# Side-chain replacements in a minibinder against a hemerythrin-like protein

The target is a hemerythrin-like domain-containing protein from Planctomycetota.

Target sequence: MNRDESLRWMIDEHHRVDELMRSLRERVAGVPTYHLEHWIPELRSHFDAFRAHMHKHMALEERDGYLAPVVEKRPTLTPEVERLQHEHREFGQLLDGIHRELSILRSEDRLLVRDCCNRINDLLSYIAHHEKDENMLIMFVFTQDMGTKD

Starting binder sequence: DELDRRAAELVARLRRAVPPDGSVSYARLRRLIRGISLEVRFRAASAYRRAGLPGTSDVVDALLARPR

This is the structural model for those sequences.
Amino acid sequence: MNRDESLRWMIDEHHRVDELMRSLRERVAGVPTYHLEHWIPELRSHFDAFRAHMHKHMALEERDGYLAPVVEKRPTLTPEVERLQHEHREFGQLLDGIHRELSILRSEDRLLVRDCCNRINDLLSYIAHHEKDENMLIMFVFTQDMGTKD
Amino acid sequence: DELDRRAAELVARLRRAVPPDGSVSYARLRRLIRGISLEVRFRAASAYRRAGLPGTSDVVDALLARPR
Repeated sequence: MNRDESLRWMIDEHHRVDELMRSLRERVAGVPTYHLEHWIPELRSHFDAFRAHMHKHMALEERDGYLAPVVEKRPTLTPEVERLQHEHREFGQLLDGIHRELSILRSEDRLLVRDCCNRINDLLSYIAHHEKDENMLIMFVFTQDMGTKD
Repeated sequence: DELDRRAAELVARLRRAVPPDGSVSYARLRRLIRGISLEVRFRAASAYRRAGLPGTSDVVDALLARPR
């Protein structure tokens, strides 16, 4: 995949990530009053699917140089790109940590269940802001290319 | 465990800095959390929220804000 196709892929893939985050956000908002012993395994399954997708998504984004066309066209944005790449490492650690927490969560610990759901929501919000920054950098590059065609 | 200990220390510092009415500047909050890893800040946000301390919304926003 060439660099311009890679950037377009990233923007399109962020729509898919947003859909997965919306689904997960709805699930964590709906902590039930009863049947929690059934609900927790379903939350764990949905979070595990999201976690696996996010690790793959970040690896693909970094495969041919993370946002390399941005750095190439605007070297002064290198610190911003490096910050965003560091956030990928932090997301991986947070995703894995929440995965481990969900594996030992018990239905009788309702306060811990709510705390875990809050942590999931916090992570999803942080990821959404991260993707907004990626999209803005990518669109800046595309806007420059369109302007130079004339 | 070590991350939980560091998060508890951060919550204690934030509790001392935020008055009972919750009025505290964002700049002061950001100075208090400068240099603290995202993992510690996430755990501190969970602990602060769970404790129901003054200014939870503003404190959590500052804890989860991205670096400048």

All structures and binding effects here are model predictions, so experiments might show something different.

## Round 1: E39T

Here is the prediction for E39T: binding is down. The binder's E39, in helix 3, only grazes the target's Q93 and L94, and with threonine there the model cannot settle on a placement for the binder. Such light contacts don't explain the loss. The starting sequence remains the best design so far.

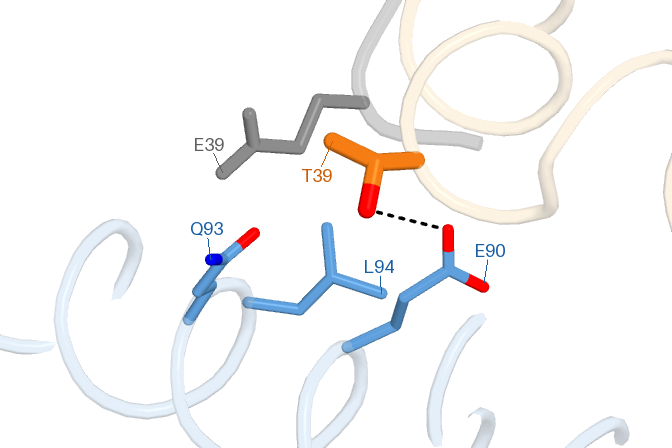
E39T near target residues E90, Q93 and L94, with the old side chain gray, the new one orange and the target's residues blue. The close-ups each come from a single predicted structure, whose polar contacts are dashed; the description keeps to bonds found in a majority of the models.

## Round 2: R43E

Against the target, the R43E form is predicted to perform far better than the best design so far. R43, in helix 3, has no lasting contact, whereas glutamate forms a salt bridge with the target's R119. Putting a negative charge in place of a positive one near that arginine is the likely benefit.

Elsewhere, binder L38 gains contact with target F91, binder E39 settles against the similarly charged target E90, and binder F42 leaves target Y126. R43E is carried forward.

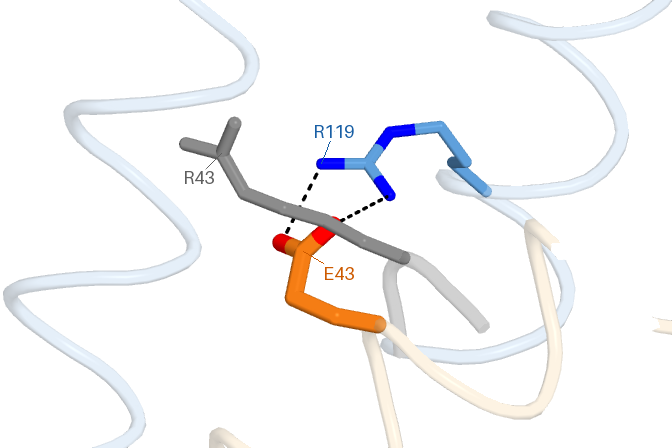
R43E shown with the target's R119.

## Round 3: V60Y

The predicted effect of V60Y on binding is strongly negative. V60, in helix 4, just brushes the target's D122, and the tyrosine version yields no reliable complex. A large ring may not fit here, or it may disturb the binder's own core. Valine stays.

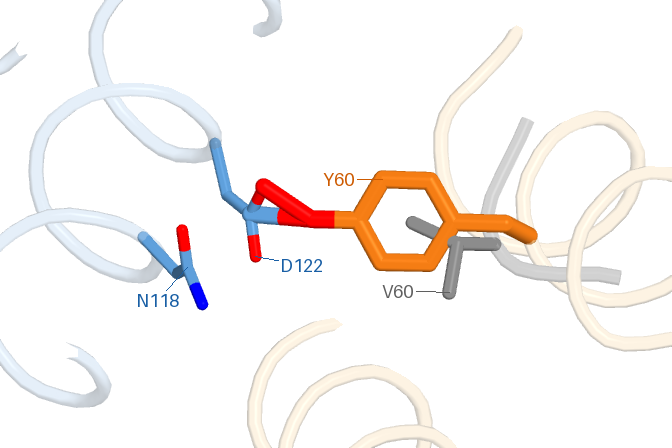
V60Y beside the target's N118 and D122.

## Round 4: E43D and R68Y

Compared with the best design so far, the binder carrying E43D and R68Y shows a loss of predicted affinity. Aspartate keeps the salt bridge to the target's R119, but tyrosine at the binder's C-terminus gives up R68's bridge to target D133 and finds no substitute. Binder E39 also stops resting against target E90.

Either the shorter acid or the missing terminal bridge could be responsible, and neither replacement is kept.

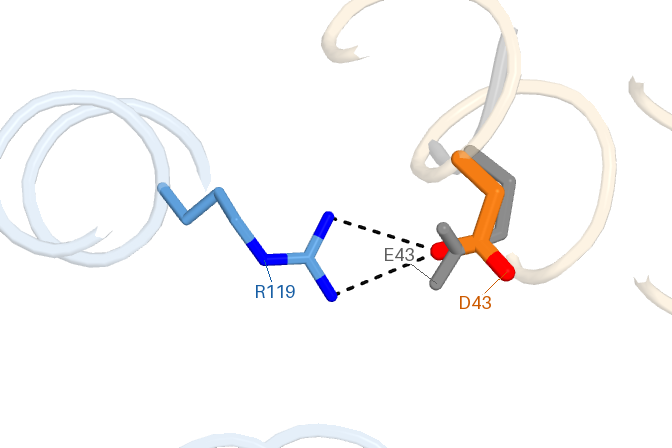
E43D with the target's R119.

## Round 5: R50Y

The modelled effect of R50Y on binding is very detrimental. R50, in helix 3, lies against the target's D115 and forms a salt bridge with it, despite the positive target R119 nearby. Tyrosine cannot supply that charge pair, which may be why no dependable binding arrangement emerges. Arginine stays.

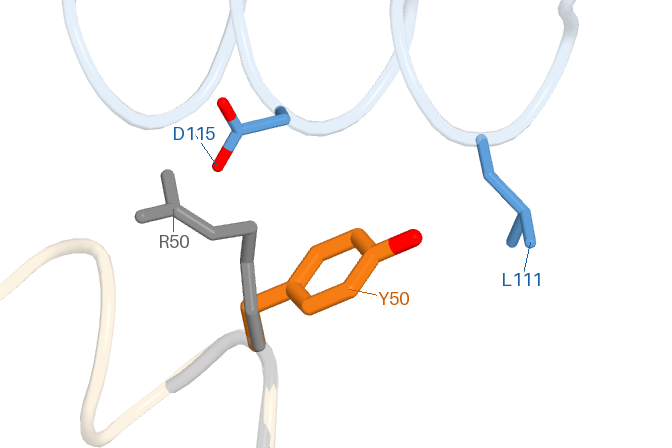
R50Y near the target's L111 and D115.

## Round 6: R41Q and R50D

Here is the prediction for R41Q with R50D: binding is sharply down. In helix 3, R41 hydrogen-bonds to the target's Y126, which glutamine hardly reaches. D50 turns the attraction to target D115 into a meeting of two negative charges. The interface also shifts, with binder L38 losing target L94 and binder S46 no longer resting on target R119.

The charge reversal is a plausible cause, consistent with round 5, but R41Q may contribute too. Both are dropped.

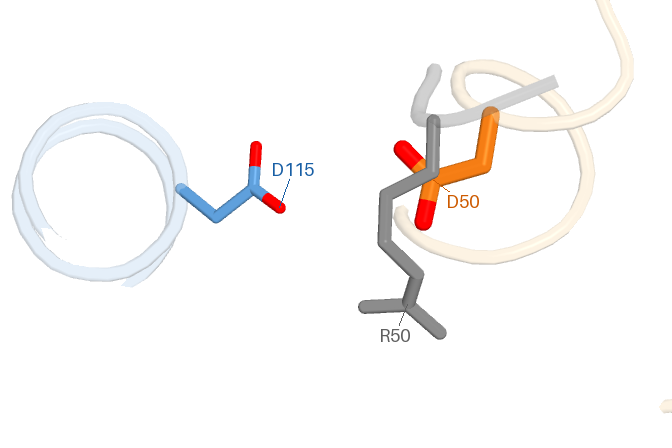
R50D with the target's D115.

## Round 7: L38P and E39D

Against the target, the L38P and E39D form is expected to perform far worse than the best design so far. L38, in helix 3, nestles among the target's E90, F91, L94 and Y126, and its backbone hydrogen-bonds to E90. Its neighbor E39 touches target E90 and Q93.

The double variant has no trustworthy docked structure. Proline lacks both leucine's reach and a backbone NH, while aspartate leaves a negative charge near E90, so either could hurt. Neither is retained.

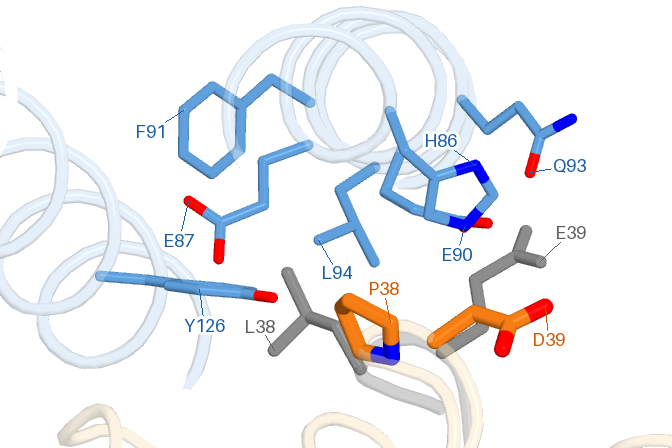
L38P and E39D among target residues including E90, F91, Q93, L94 and Y126.

## Round 8: R66L

The predicted effect of R66L on binding is positive. R66, in the binder's C-terminal tail, makes salt bridges with the target's E80, E87 and D133 and touches several other residues, including Y126 and H129. Leucine instead rests on target S125, and the backbone of binder A65 gains a hydrogen bond to H129.

A contact tally would favor arginine. Perhaps its exposed bridges are worth little once the cost of shedding water and fixing a flexible tail is paid. R66L joins R43E.

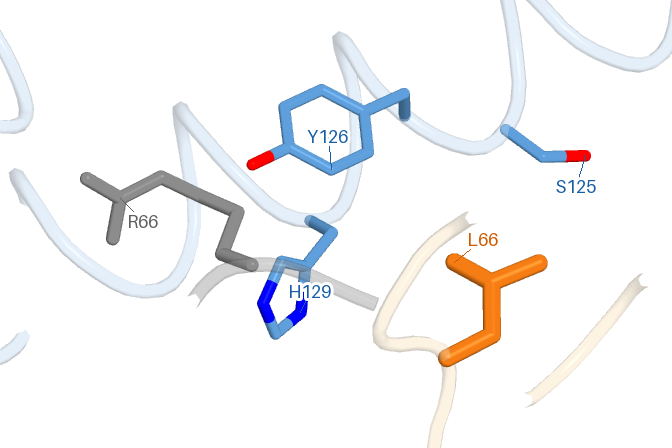
R66L with the target's S125, Y126 and H129, the old binder being overlaid on the new pose.

## Round 9: P67M

Compared with the best design so far, the binder carrying P67M loses predicted affinity. P67 only skims the target's H129, and methionine finds no stable partner. Both tail contacts gained in round 8 disappear, and binder L38 trades target L94 for E87. New contacts from binder F42 and L63 to target Y126 apparently don't compensate. Proline may help by holding the tail in shape, and it stays.

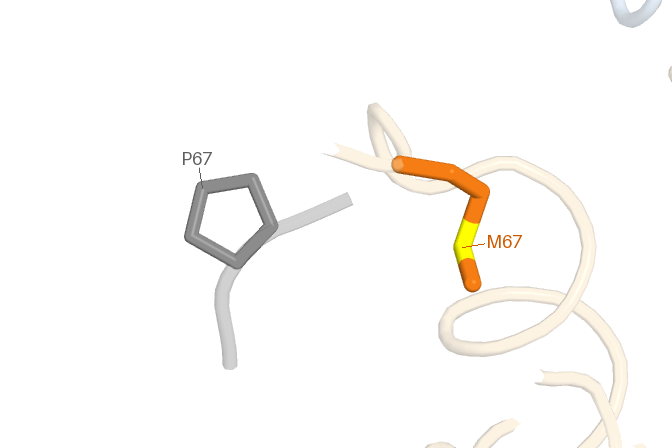
P67M with the old binder overlaid on the new pose and no target residue near enough to draw.

## Round 10: S37A

The computed effect of S37A on binding is very unfavorable. S37, in the loop just before helix 3, makes only a glancing contact with the target's E90, yet the alanine version cannot be placed with confidence. That contact doesn't account for so large a loss. Serine often caps the start of a helix, so its hydroxyl may help position L38. S37 stays.

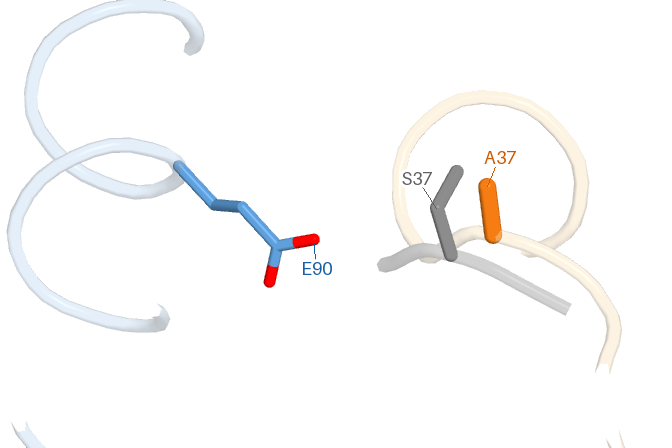
S37A next to the target's E90.

## Round 11: E39V and D61R

Here is the prediction for E39V with D61R: binding is up. Valine keeps the backbone hydrogen bond from position 39 to the target's E90, removes the negative charge beside it, and fits against target E90 and Q93. Position 61, in helix 4, makes no persistent target contact as either residue. Binder A65 loses its hydrogen bond to target H129.

Relief of repulsion at 39 is the visible explanation, but it is incomplete, since neutral threonine fared worse on the starting sequence. D61R may also matter indirectly. Both are carried forward.

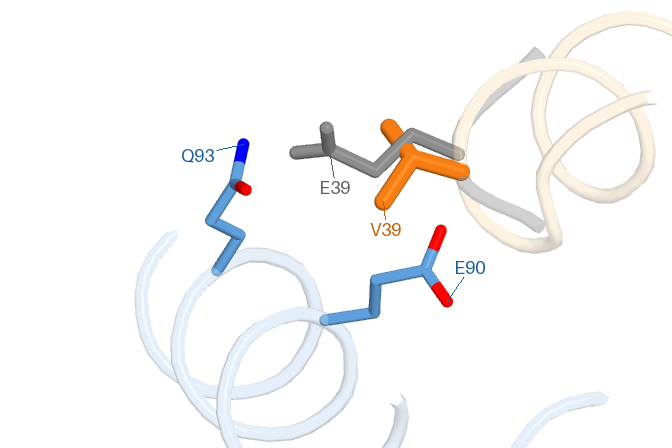
E39V with the target's E90 and Q93.

## Round 12: A62F and A65D

Against the target, the A62F and A65D form is predicted to perform on a par with the best design so far. Position 62, in helix 4, stays out of contact either way. In the tail, A65 leans on the target's H129, while aspartate only brushes H129 and Y126. That contact seems to count for little, unless the two replacements offset each other. Both alanines stay.

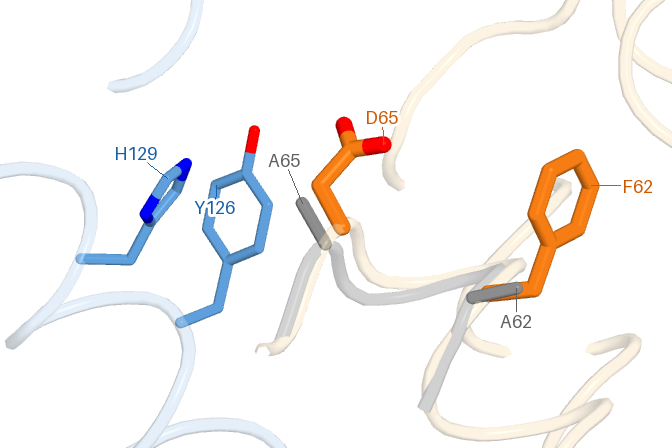
A65D and A62F, with the target's Y126 and H129.

## Round 13: L38I

The predicted effect of L38I on binding is negative. Isoleucine still touches the target's E90 and Y126 but loses F91 and L94, and the backbone hydrogen bonds from binder positions 38 and 39 to E90 both vanish. The two side chains are the same size, so shape probably matters: leucine branches farther from the backbone and can reach into this hydrophobic patch. L38 stays.

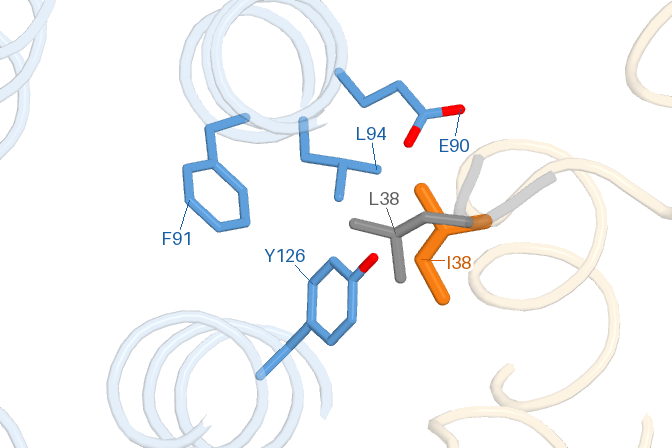
L38I among the target's E90, F91, L94 and Y126.

## Round 14: A47L

Compared with the best design so far, the binder carrying A47L shows essentially no change in predicted affinity. Although position 47 is in helix 3, neither alanine nor leucine engages the target, so the added hydrophobic surface presumably has nothing to bury against. Alanine is retained.

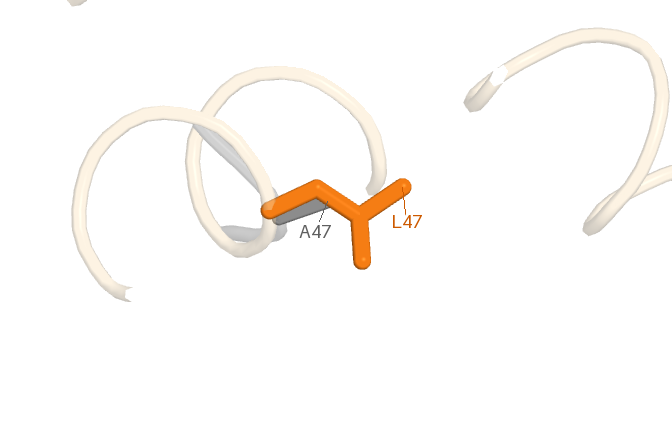
A47L, with no target residue close enough to show.

## Round 15: E43Y

The modelled effect of E43Y on binding is strongly detrimental. The salt bridge to the target's R119 gives way to faint contacts with target L94 and G97, and binder S46 no longer lies against R119. The ring seems a poor substitute for a charge pair, so E43 stays.

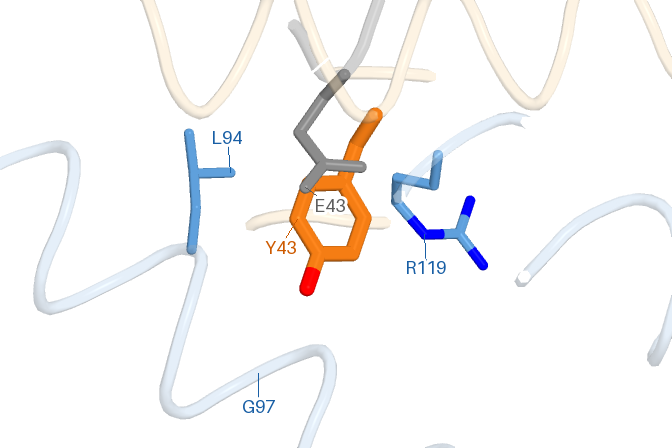
E43Y near the target's L94, G97 and R119.

## Round 16: E43Q

Here is the prediction for E43Q: binding is down. Glutamine has nearly the shape of glutamate but no charge, and the salt bridge to the target's R119 dwindles to a slight touch. This is good evidence that the charge itself matters. Glutamate is kept.

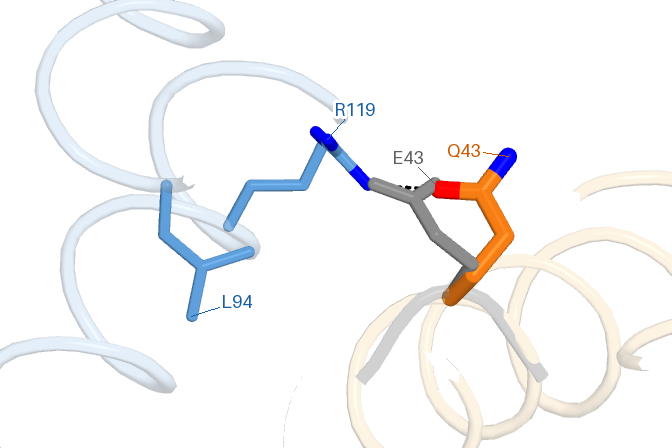
E43Q with the target's L94 and R119.

## Round 17: S37D and V39I

Against the target, the S37D and V39I form is expected to perform far worse than the best design so far. D37 brings a negative charge close to the target's E90. I39 keeps its backbone hydrogen bond to E90 and still meets target Q93, but its packing moves from E90 to target L94.

Aspartate caps helices well, so repulsion may be the trouble, although the bulkier isoleucine cannot be excluded. Both are discarded.

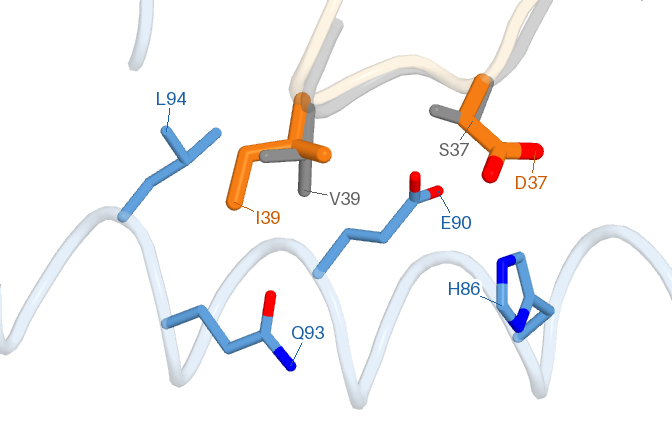
V39I and S37D near the target's H86, E90, Q93 and L94.

## Round 18: E43R

The predicted effect of E43R on binding is strongly negative. Restoring the original arginine removes the acidic partner of the target's R119, and no convincing complex results. This mirrors round 2 and suggests that the later gains cannot make up for a positive charge here. E43 stays.

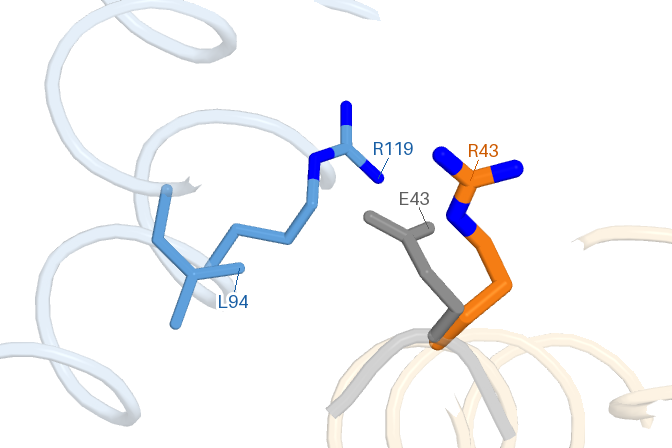
E43R beside the target's L94 and R119.

## Round 19: L38P and L66R

Compared with the best design so far, the binder carrying L38P and L66R shows a large loss of predicted affinity. Of leucine's target contacts, P38 keeps only Y126, and the backbone hydrogen bonds from binder positions 38 and 39 to E90 are gone. R66 touches target H129 instead of S125 and recovers none of its earlier salt bridges.

Rounds 8 and 13 suggest that both replacements could cost something, though their shares are unknown. Neither is kept.

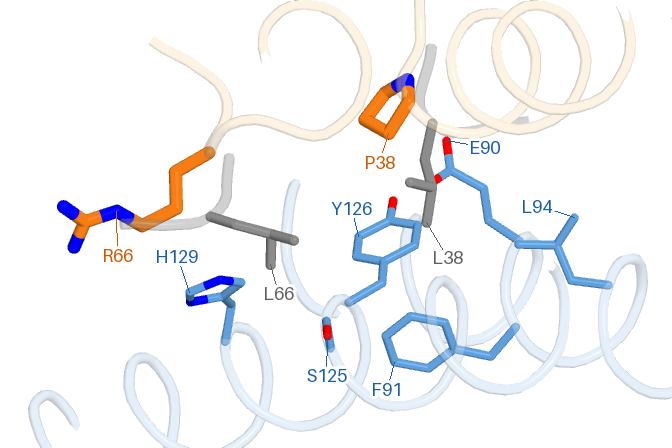
L38P and L66R with the target's E90, F91, L94, S125, Y126 and H129.

## The final design

The best design overall comes from round 11 and carries E39V, R43E, D61R and R66L. It is predicted to bind far better than the start, with a confidently modelled interface.

Final sequence: DELDRRAAELVARLRRAVPPDGSVSYARLRRLIRGISLVVRFEAASAYRRAGLPGTSDVVRALLALPR

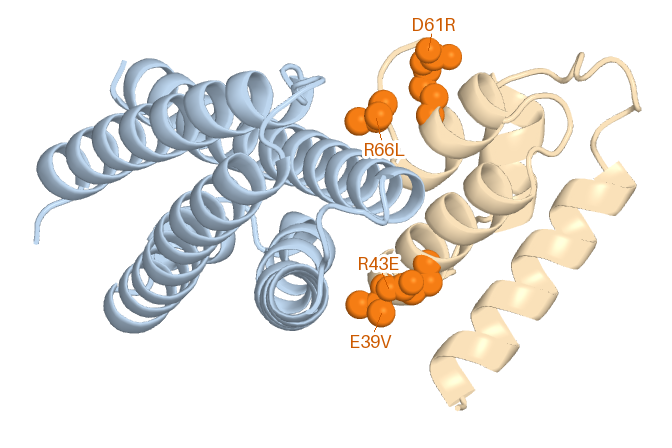
The final complex, with the target pale blue, the binder pale orange and the side chains that differ from the start as orange spheres.

## What this target wants from a binder

The predictions favor a helix 3 that matches a hydrophobic patch and the charges around it. Binder L38 reaches the target's F91, L94 and Y126, where isoleucine does worse and both proline-containing variants do far worse. Binder F42, never replaced, adds contacts with target L94 and L123.

Near target E90, the favored arrangement is serine at binder position 37, valine at 39, and backbone hydrogen bonds from 38 and 39. Acidic side chains here look best avoided, although the evidence comes from paired replacements.

The clearest predicted preference is for glutamate at binder position 43, facing target R119, over neutral or positive residues. Position 50 favors arginine, opposite target D115. Binder S46 hydrogen-bonds to target R119 and binder R49 pairs with target D122, though neither was varied.

Beyond helix 3, the predictions favor valine over tyrosine at binder position 60, leucine at 66 against target S125, and proline at 67. Extra bulk at 47 or 62, which make no steady contact with the target, brings no evident benefit.